Researcher: The target is Cupin, from Pseudomonadota, and the binder is a nanobody. Here are the two starting sequences.

Target, Cupin: MSTKALAYSQVSPEVIEKFSPPDTLVKGNPKQKVHSFYAANNANFRTGIWEGEVGAYRLEFPAGKHEFFVLKTGEVKVHSDDGSVVTISEGEACVLPGGFKGVFEITKYAAKHFVVLEQA
Binder, starting nanobody: QVQLQESGGGLVQAGGSLRLSCAASGNKSDLRMMGWYRQAPGKEREFVAAILGGDVTLYADSVKGRFTISRDNAKNTVYLQMNSLKPEDTAVYYCASLIARYWGQGTQVTVSS

Modeller: Every structure and every verdict on binding here is computed; none of it has been measured in an assay.

Researcher: Counting residues straight along each chain, the first mutant is L52K/I99T. What do the old residues do?

Modeller: L52, in CDR2, packs against the target's H79 and V103. I99, in CDR3, packs against the target's R58 and D81. The mutant is predicted to bind far worse than the starting design, which stays the current lead. The model finds no pose it can trust, so there are no new contacts to read. A likely factor is that K52 puts a charge where a greasy side chain was packed, but the two edits can't be separated.

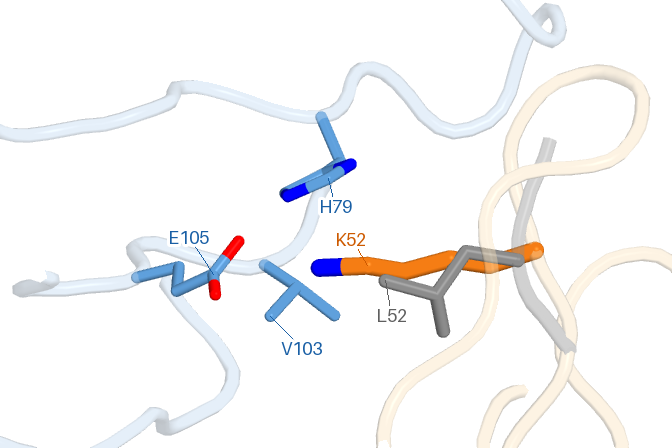
Close-up of L52K laid onto the earlier design's pose, with the old side chain gray, the new one orange and the target's H79, V103 and E105 blue. Dashes in these pictures mark polar contacts in a single prediction; the discussion ignores those that don't recur across predictions.

Researcher: Next is L58R/I99M. I99 has the contacts you just gave; what about L58?

Modeller: L58, in CDR2, only brushes the target's V26, A56 and E105. The pair is predicted to be strongly damaging, and the current lead is unchanged. Again the binding pose is uncertain. R58 on the binder is long and charged beside V26 and A56, which may suit it poorly. I99M keeps a greasy side chain, so its share of the loss is unclear.

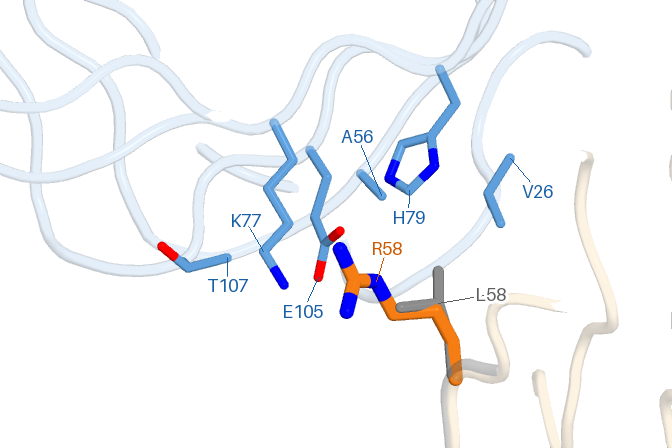
Close-up of L58R laid onto the earlier design's pose, near the target's V26, A56, H79 and E105.

Researcher: What if L58R comes with R32K instead?

Modeller: R32 sits in CDR1, where its side chain hydrogen-bonds to the backbone of the target's D81. This mutant, too, is predicted to bind far worse, so the current lead stands. No reliable pose emerges. R32K preserves the positive charge, so charge loss can't be the explanation there. L58R has now failed in two different pairings, which makes it a suspect without proving the case.

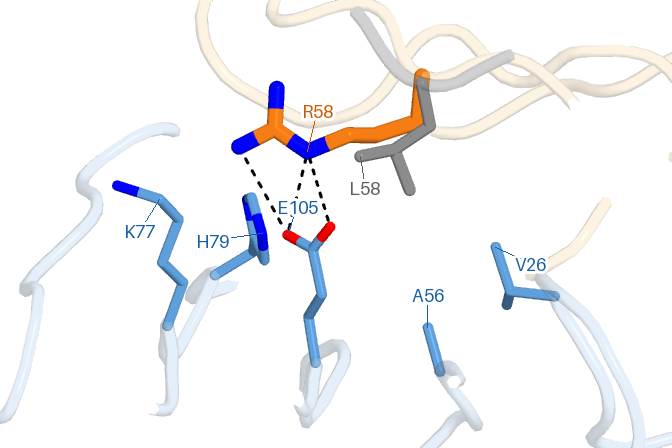
Close-up of L58R, with the target's V26, A56, K77, H79 and E105.

Researcher: Now a single edit, S29F in CDR1. Does S29 touch anything?

Modeller: It has no steady contact with the target. The edit is predicted to be advantageous, and S29F is carried forward in the new current lead. Yet F29 has no steady target contact either. The one listed gain is next door, where R32 now also packs against the target's D81. Perhaps the aromatic ring affects how CDR1 settles, but the contacts don't establish that.

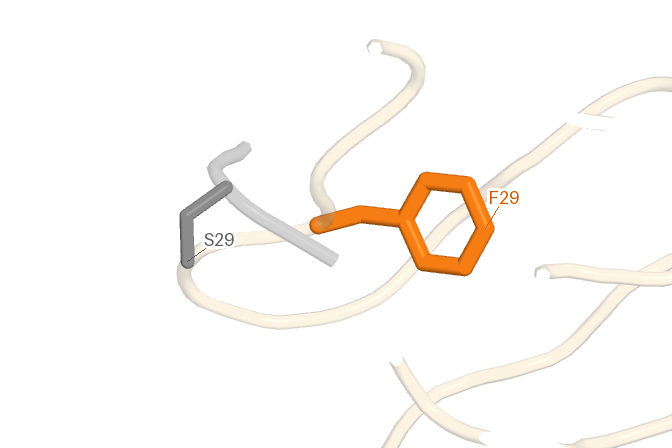
Close-up of S29F, with the old binder laid onto the new pose and no target residue close enough to be drawn.

Researcher: On that lead, take R32Y/V56Y.

Modeller: R32 hydrogen-bonds to the backbone of the target's D81 and packs against that residue. V56, in CDR2, lightly touches H79 and V85. Together the edits are predicted to bind worse, and the current lead is kept. Y56 actually gains contacts: it packs on the target's K77, H79 and E105 and hydrogen-bonds to E105. Y32, however, packs on D82 and loses the bond to D81, while I99 loses its packing on R58. Giving up a positive charge beside two aspartates may outweigh what Y56 adds.

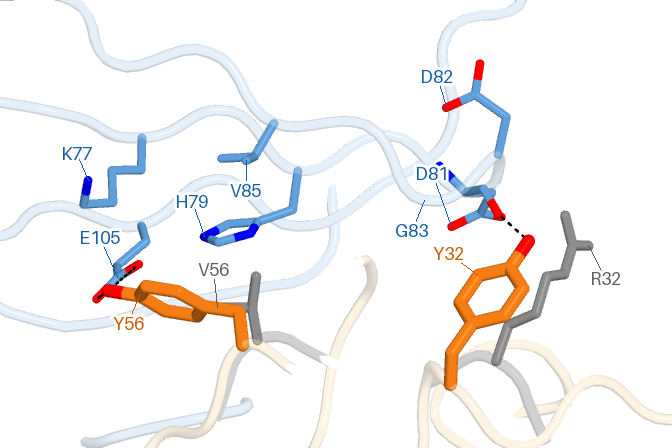
Close-up of R32Y and V56Y, with the target's K77, H79, D81, D82 and E105 among the residues drawn.

Researcher: Then Y59I/R101Y. Where do those two sit?

Modeller: Y59, in CDR2, makes a hydrogen bond through its own backbone to the target's K27. R101, in CDR3, forms salt bridges with D23 and E60 and packs on D23, though it also lies near the like-charged R58. The mutant is predicted to fare far worse, leaving the current lead in place. Its pose can't be relied on. Tyrosine at 101 can't supply the positive charge that pairs with D23 and E60, a plausible cause, although Y59I may contribute.

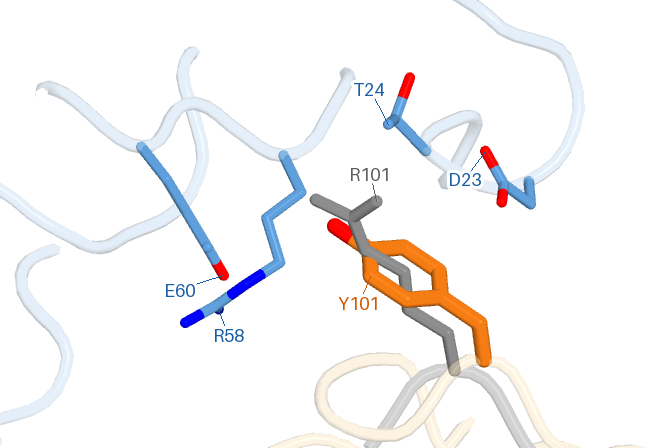
Close-up of R101Y, with the target's D23, T24, R58 and E60.

Researcher: And R101Y with G54N?

Modeller: G54, in CDR2, grazes the target's G83; R101 still has its two salt bridges. A large predicted loss follows, so the current lead doesn't change. The model settles on no dependable arrangement. Losing the charge at 101 could again explain it, but G54N also adds bulk and polarity in CDR2, and this pair doesn't isolate either effect.

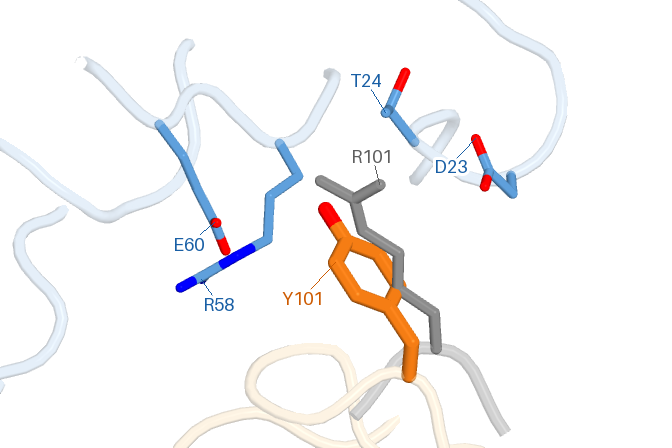
Close-up of R101Y in the mutant that also carries G54N, with the target's D23, T24, R58 and E60.

Researcher: R32H/L98R touches both CDR1 and CDR3. What is at stake?

Modeller: R32 holds D81 by a side-chain hydrogen bond and by packing, while L98 packs on the target's V26. The pair is predicted to be severely damaging, and the current lead remains. There is no trustworthy pose to inspect. L98R swaps a greasy side chain for a charged one beside V26, a reasonable suspect; R32H changes the D81 contact at the same time.

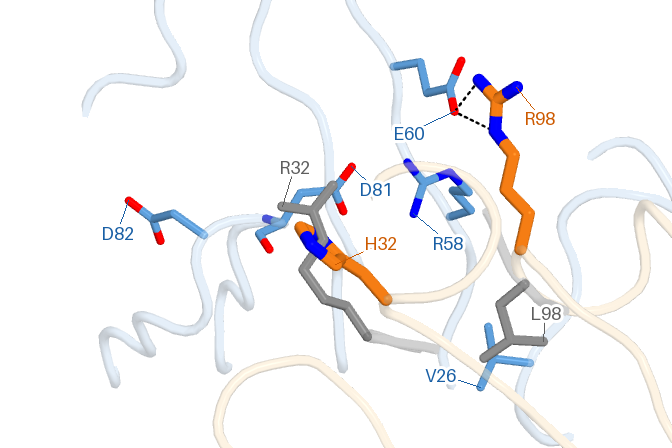
Close-up of R32H and L98R, with the target's V26, R58, E60, D81 and D82.

Researcher: Back to CDR2, with G53T/V56N.

Modeller: G53 barely meets the target's G83, and V56 lightly touches H79 and V85. This mutant is predicted to bind better, so both edits enter the current lead. T53 now hydrogen-bonds through its side chain to the backbone of D81 and packs on D81 and G83. N56 has the same light contacts as V56, while I99 loses its packing on R58. The small hydroxyl-bearing side chain of T53 probably helps, though N56 can't be ruled out.

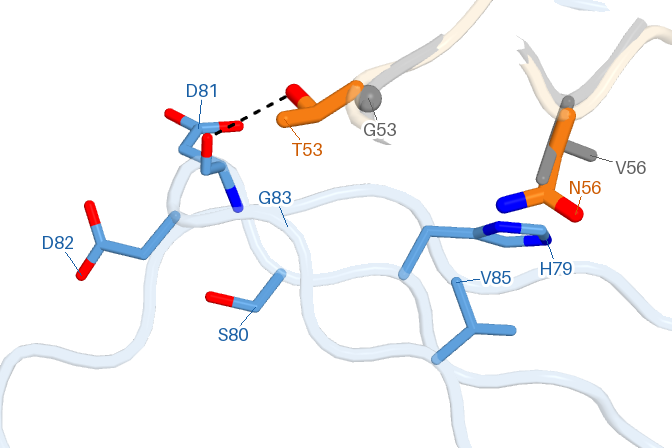
Close-up of G53T and V56N, with the target's H79, S80, D81, D82, G83 and V85.

Researcher: Can that T53 become arginine, in A50F/T53R?

Modeller: T53 has the D81 and G83 contacts just described; A50, also in CDR2, only skims the target's V26. The mutant is predicted to bind far worse, and the current lead holds. Its placement is unresolved. Both new side chains are much larger than the old ones, so crowding is possible, but which edit matters more is unknown.

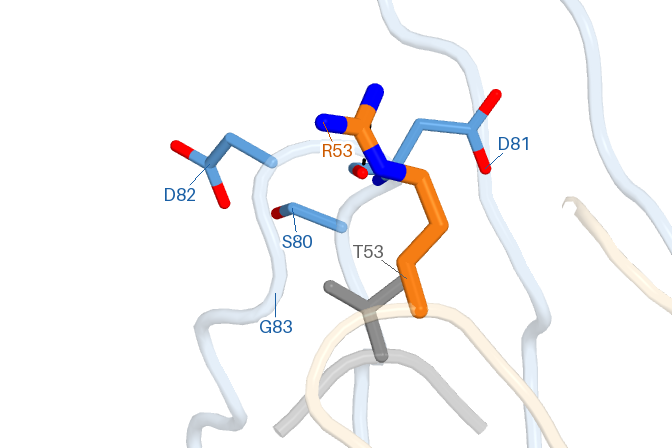
Close-up of T53R, with the target's S80, D81, D82 and G83.

Researcher: How about histidine there, with T53H/L58Y?

Modeller: T53 would give up its hydrogen bond to D81's backbone and its packing on D81 and G83. L58 now packs on the target's E105. The prediction is again much poorer binding, with no change to the current lead. No pose is firm enough to interpret. H53 and Y58 are both bulky rings, and either may fit less well than the smaller side chain it replaces.

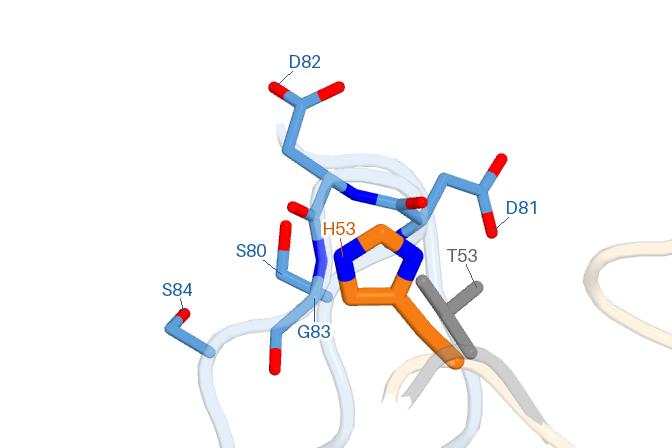
Close-up of T53H laid onto the earlier design's pose, with the target's S80, D81, D82, G83 and S84.

Researcher: M33K/R101Y changes CDR1 and CDR3 together. What does M33 contact?

Modeller: M33 packs on the target's H79, D81 and V103, and R101 salt-bridges D23 and E60. The combination is predicted to be highly damaging, so the current lead is retained. The model can't place it with confidence. One edit adds a charge in a packed spot and the other removes a charge facing two acids; either could hurt.

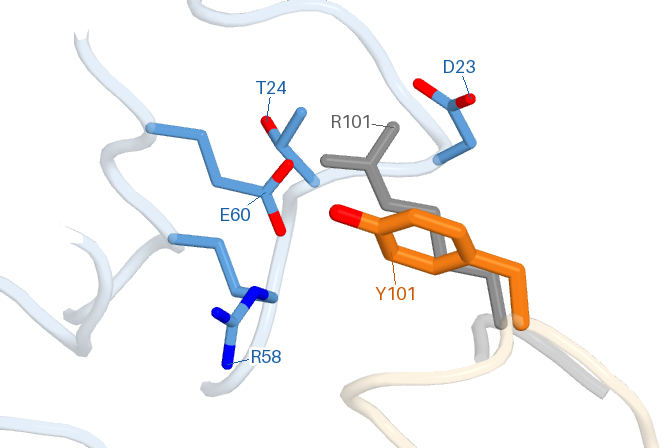
Close-up of R101Y laid onto the earlier design's pose, with the target's D23, T24, R58 and E60.

Researcher: Would a greasy replacement suit position 33, in M33V/T53Y?

Modeller: M33 packs against H79, D81 and V103; T53 bonds to D81's backbone and packs on D81 and G83. The pair is predicted to bind far worse, and the current lead is untouched. Its pose remains doubtful. Valine is greasy but shorter than methionine, so it may fill the space less well. T53Y, much larger than threonine, is an equally open suspect.

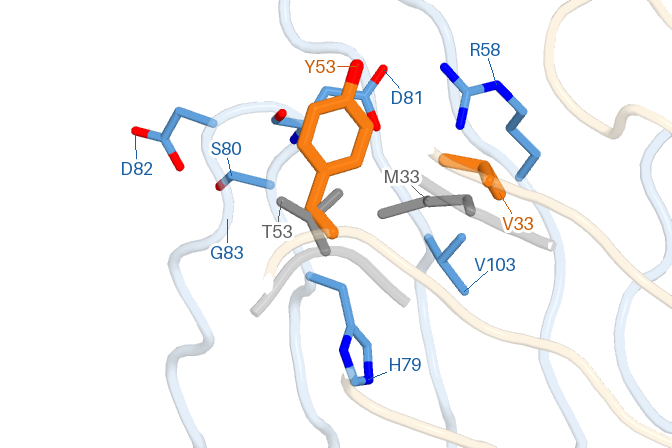
Close-up of M33V and T53Y, with the target's R58, H79, D81, G83 and V103 among the residues drawn.

Researcher: Then M33L/N56T, with leucine closer to methionine in size.

Modeller: M33 has the same three packing partners, and N56 touches H79 and V85 lightly. Even so, the mutant is predicted to bind far worse, and the current lead survives. Here a pose can be read: L33 packs on the target's R58 and V103, and T56 packs on H79. But R32 loses both its hydrogen bond and its packing at D81, and I99 leaves D81 too. Losing that cluster around an acidic residue probably costs more than T56 gains.

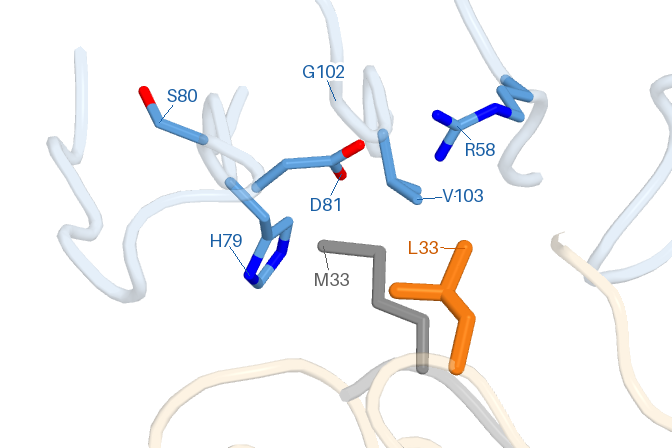
Close-up of M33L, with the target's R58, H79, S80, D81, G102 and V103.

Researcher: I99Y/R101K keeps a positive charge at 101. Does that matter?

Modeller: I99 packs on D81, while R101 packs on D23 and salt-bridges D23 and E60. The mutant is still predicted to bind far worse, so the current lead stays. K101 packs on D23 and hydrogen-bonds to its backbone, but neither salt bridge is listed. Y99 packs on R58, T53 gains D82, and N56 gains V85 and a bond to G83's backbone. R32, meanwhile, loses D81 entirely. The lost charge pairing may explain much of this, so a positive charge alone doesn't seem to be enough.

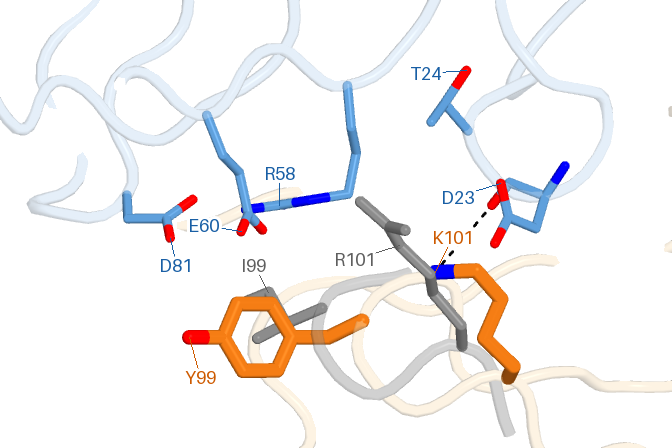
Close-up of I99Y and R101K, with the target's D23, T24, R58, E60 and D81.

Researcher: What about two greasy side chains, T53V/R101L?

Modeller: T53 holds D81 and G83, and R101 holds D23 and E60. Predicted binding drops sharply, and the current lead is kept. The pose is too uncertain to list contacts. V53 is close to threonine in size but has no hydroxyl, and L101 has no charge; each edit removes a polar partner, so the blame can't be divided.

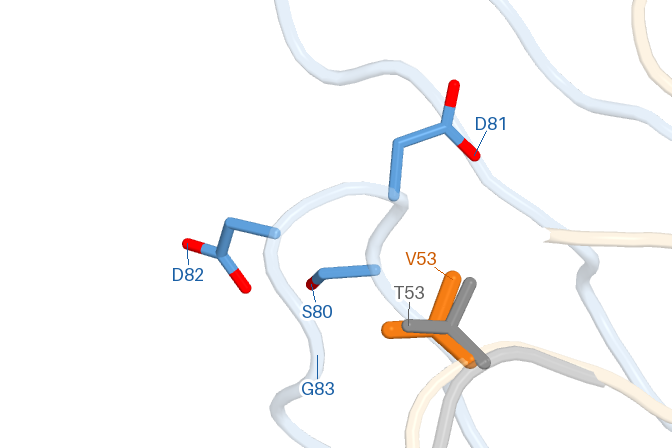
Close-up of T53V, with the target's S80, D81, D82 and G83.

Researcher: And I99D/R101S, both in CDR3?

Modeller: I99 packs on D81, and R101 serves the two acids, D23 and E60. The result is predicted to be far worse binding, with the current lead unaltered. No convincing pose is found. D99 would bring a negative charge towards the target's D81, while S101 gives up a positive one; both changes look unfavourable on charge.

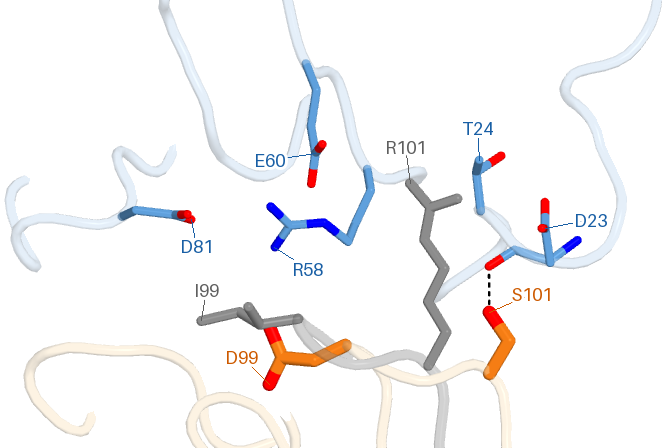
Close-up of I99D and R101S, with the target's D23, T24, R58, E60 and D81.

Researcher: Y59E/L98V looks gentler at 98. What happens?

Modeller: Y59 hydrogen-bonds to K27 through its backbone, and L98 packs on V26. The mutant is nevertheless predicted to bind far worse, and the current lead continues. Oddly, E59 keeps the backbone bond and V98 keeps V26. I99 even regains packing on R58, and R101 is no longer close to that like charge. These contacts don't explain the loss.

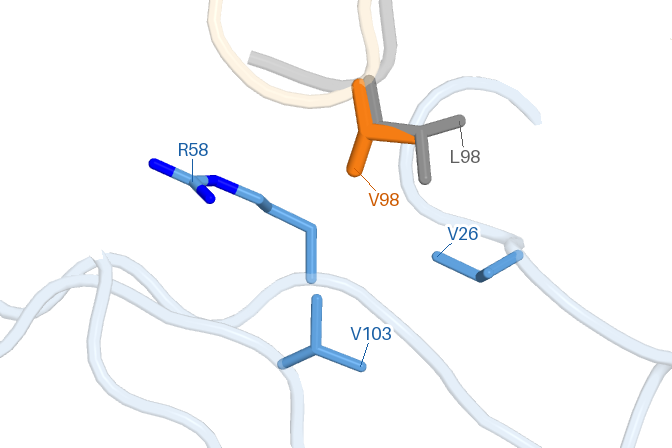
Close-up of L98V, with the target's V26, R58 and V103.

Researcher: Now L52F/G54T, in CDR2.

Modeller: L52 packs on H79 and V103, while G54 has no steady target contact in this lead. The pair is predicted to be advantageous, and both edits are carried forward. F52 keeps the old packing, and T54 adds packing on G83 and S84. Elsewhere, N56 hydrogen-bonds to H79, L58 packs on K27, and the binder's D61 forms a salt bridge with K27. L98 loses V26, and R101 loses its packing on D23 but not its salt bridges. The added contacts probably outweigh those losses, without showing which edit matters more.

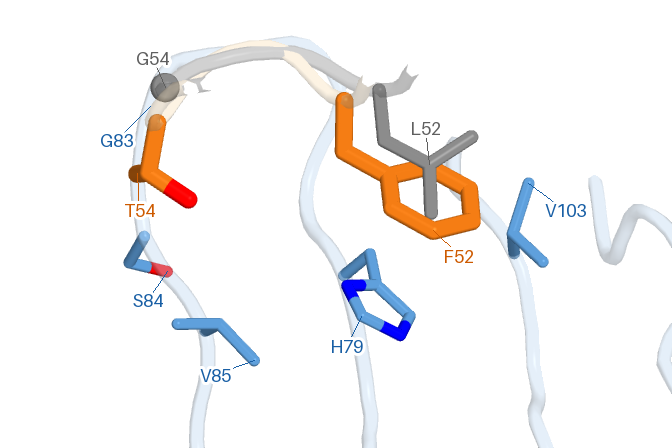
Close-up of L52F and G54T, with the target's H79, G83, S84, V85 and V103.

Researcher: So which design is best overall?

Modeller: This last one, carrying S29F/L52F/G53T/G54T/V56N. It is predicted to bind far better than the starting nanobody, and its modelled interface is confident.

Best design, nanobody: QVQLQESGGGLVQAGGSLRLSCAASGNKFDLRMMGWYRQAPGKEREFVAAIFTTDNTLYADSVKGRFTISRDNAKNTVYLQMNSLKPEDTAVYYCASLIARYWGQGTQVTVSS

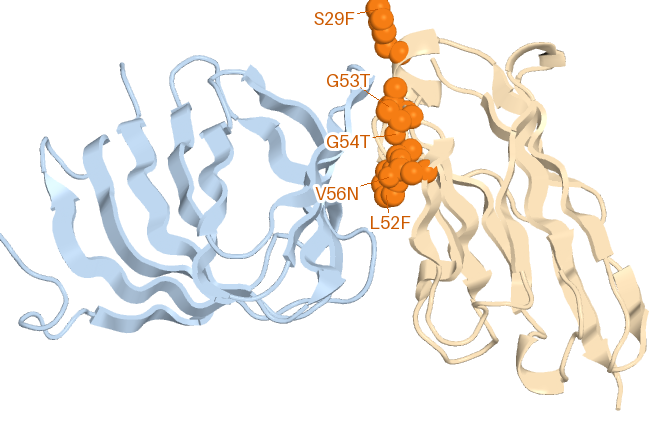
The whole final complex, with the target pale blue, the binder pale orange and the side chains that differ from the start shown as orange spheres.

Researcher: What does this target want from a binder, then?

Modeller: The predictions favor matching three kinds of surface. Around the target's D81 and D82, they favor arginine at 32 and a small hydroxyl side chain at 53. R32 now also salt-bridges D82. Arginine, histidine, tyrosine and valine at 53 all came with losses, though always alongside another edit.

At D23 and E60, keep R101. Tyrosine, lysine, leucine and serine there all accompanied large predicted losses, again never alone.

Over H79 and V103, position 52 wants a greasy or aromatic side chain; phenylalanine is compatible, while lysine is a poor bet. M33 is best left as methionine, since lysine, valine and leucine all appeared in failing pairs. I99 is also safest unchanged.

Researcher: And the edges?

Modeller: T54 suits the small residues G83 and S84, and N56 can bond to H79. Near V26 and K27, keep L58 and avoid arginine there. Y59 offers K27 a backbone bond, but keeping that bond didn't rescue Y59E/L98V. L98 is best kept too, although its contact with V26 is absent from the final design. S29F is the only edit tested by itself, so its predicted benefit is the most clearly assigned and, with no direct contact, among the least explained.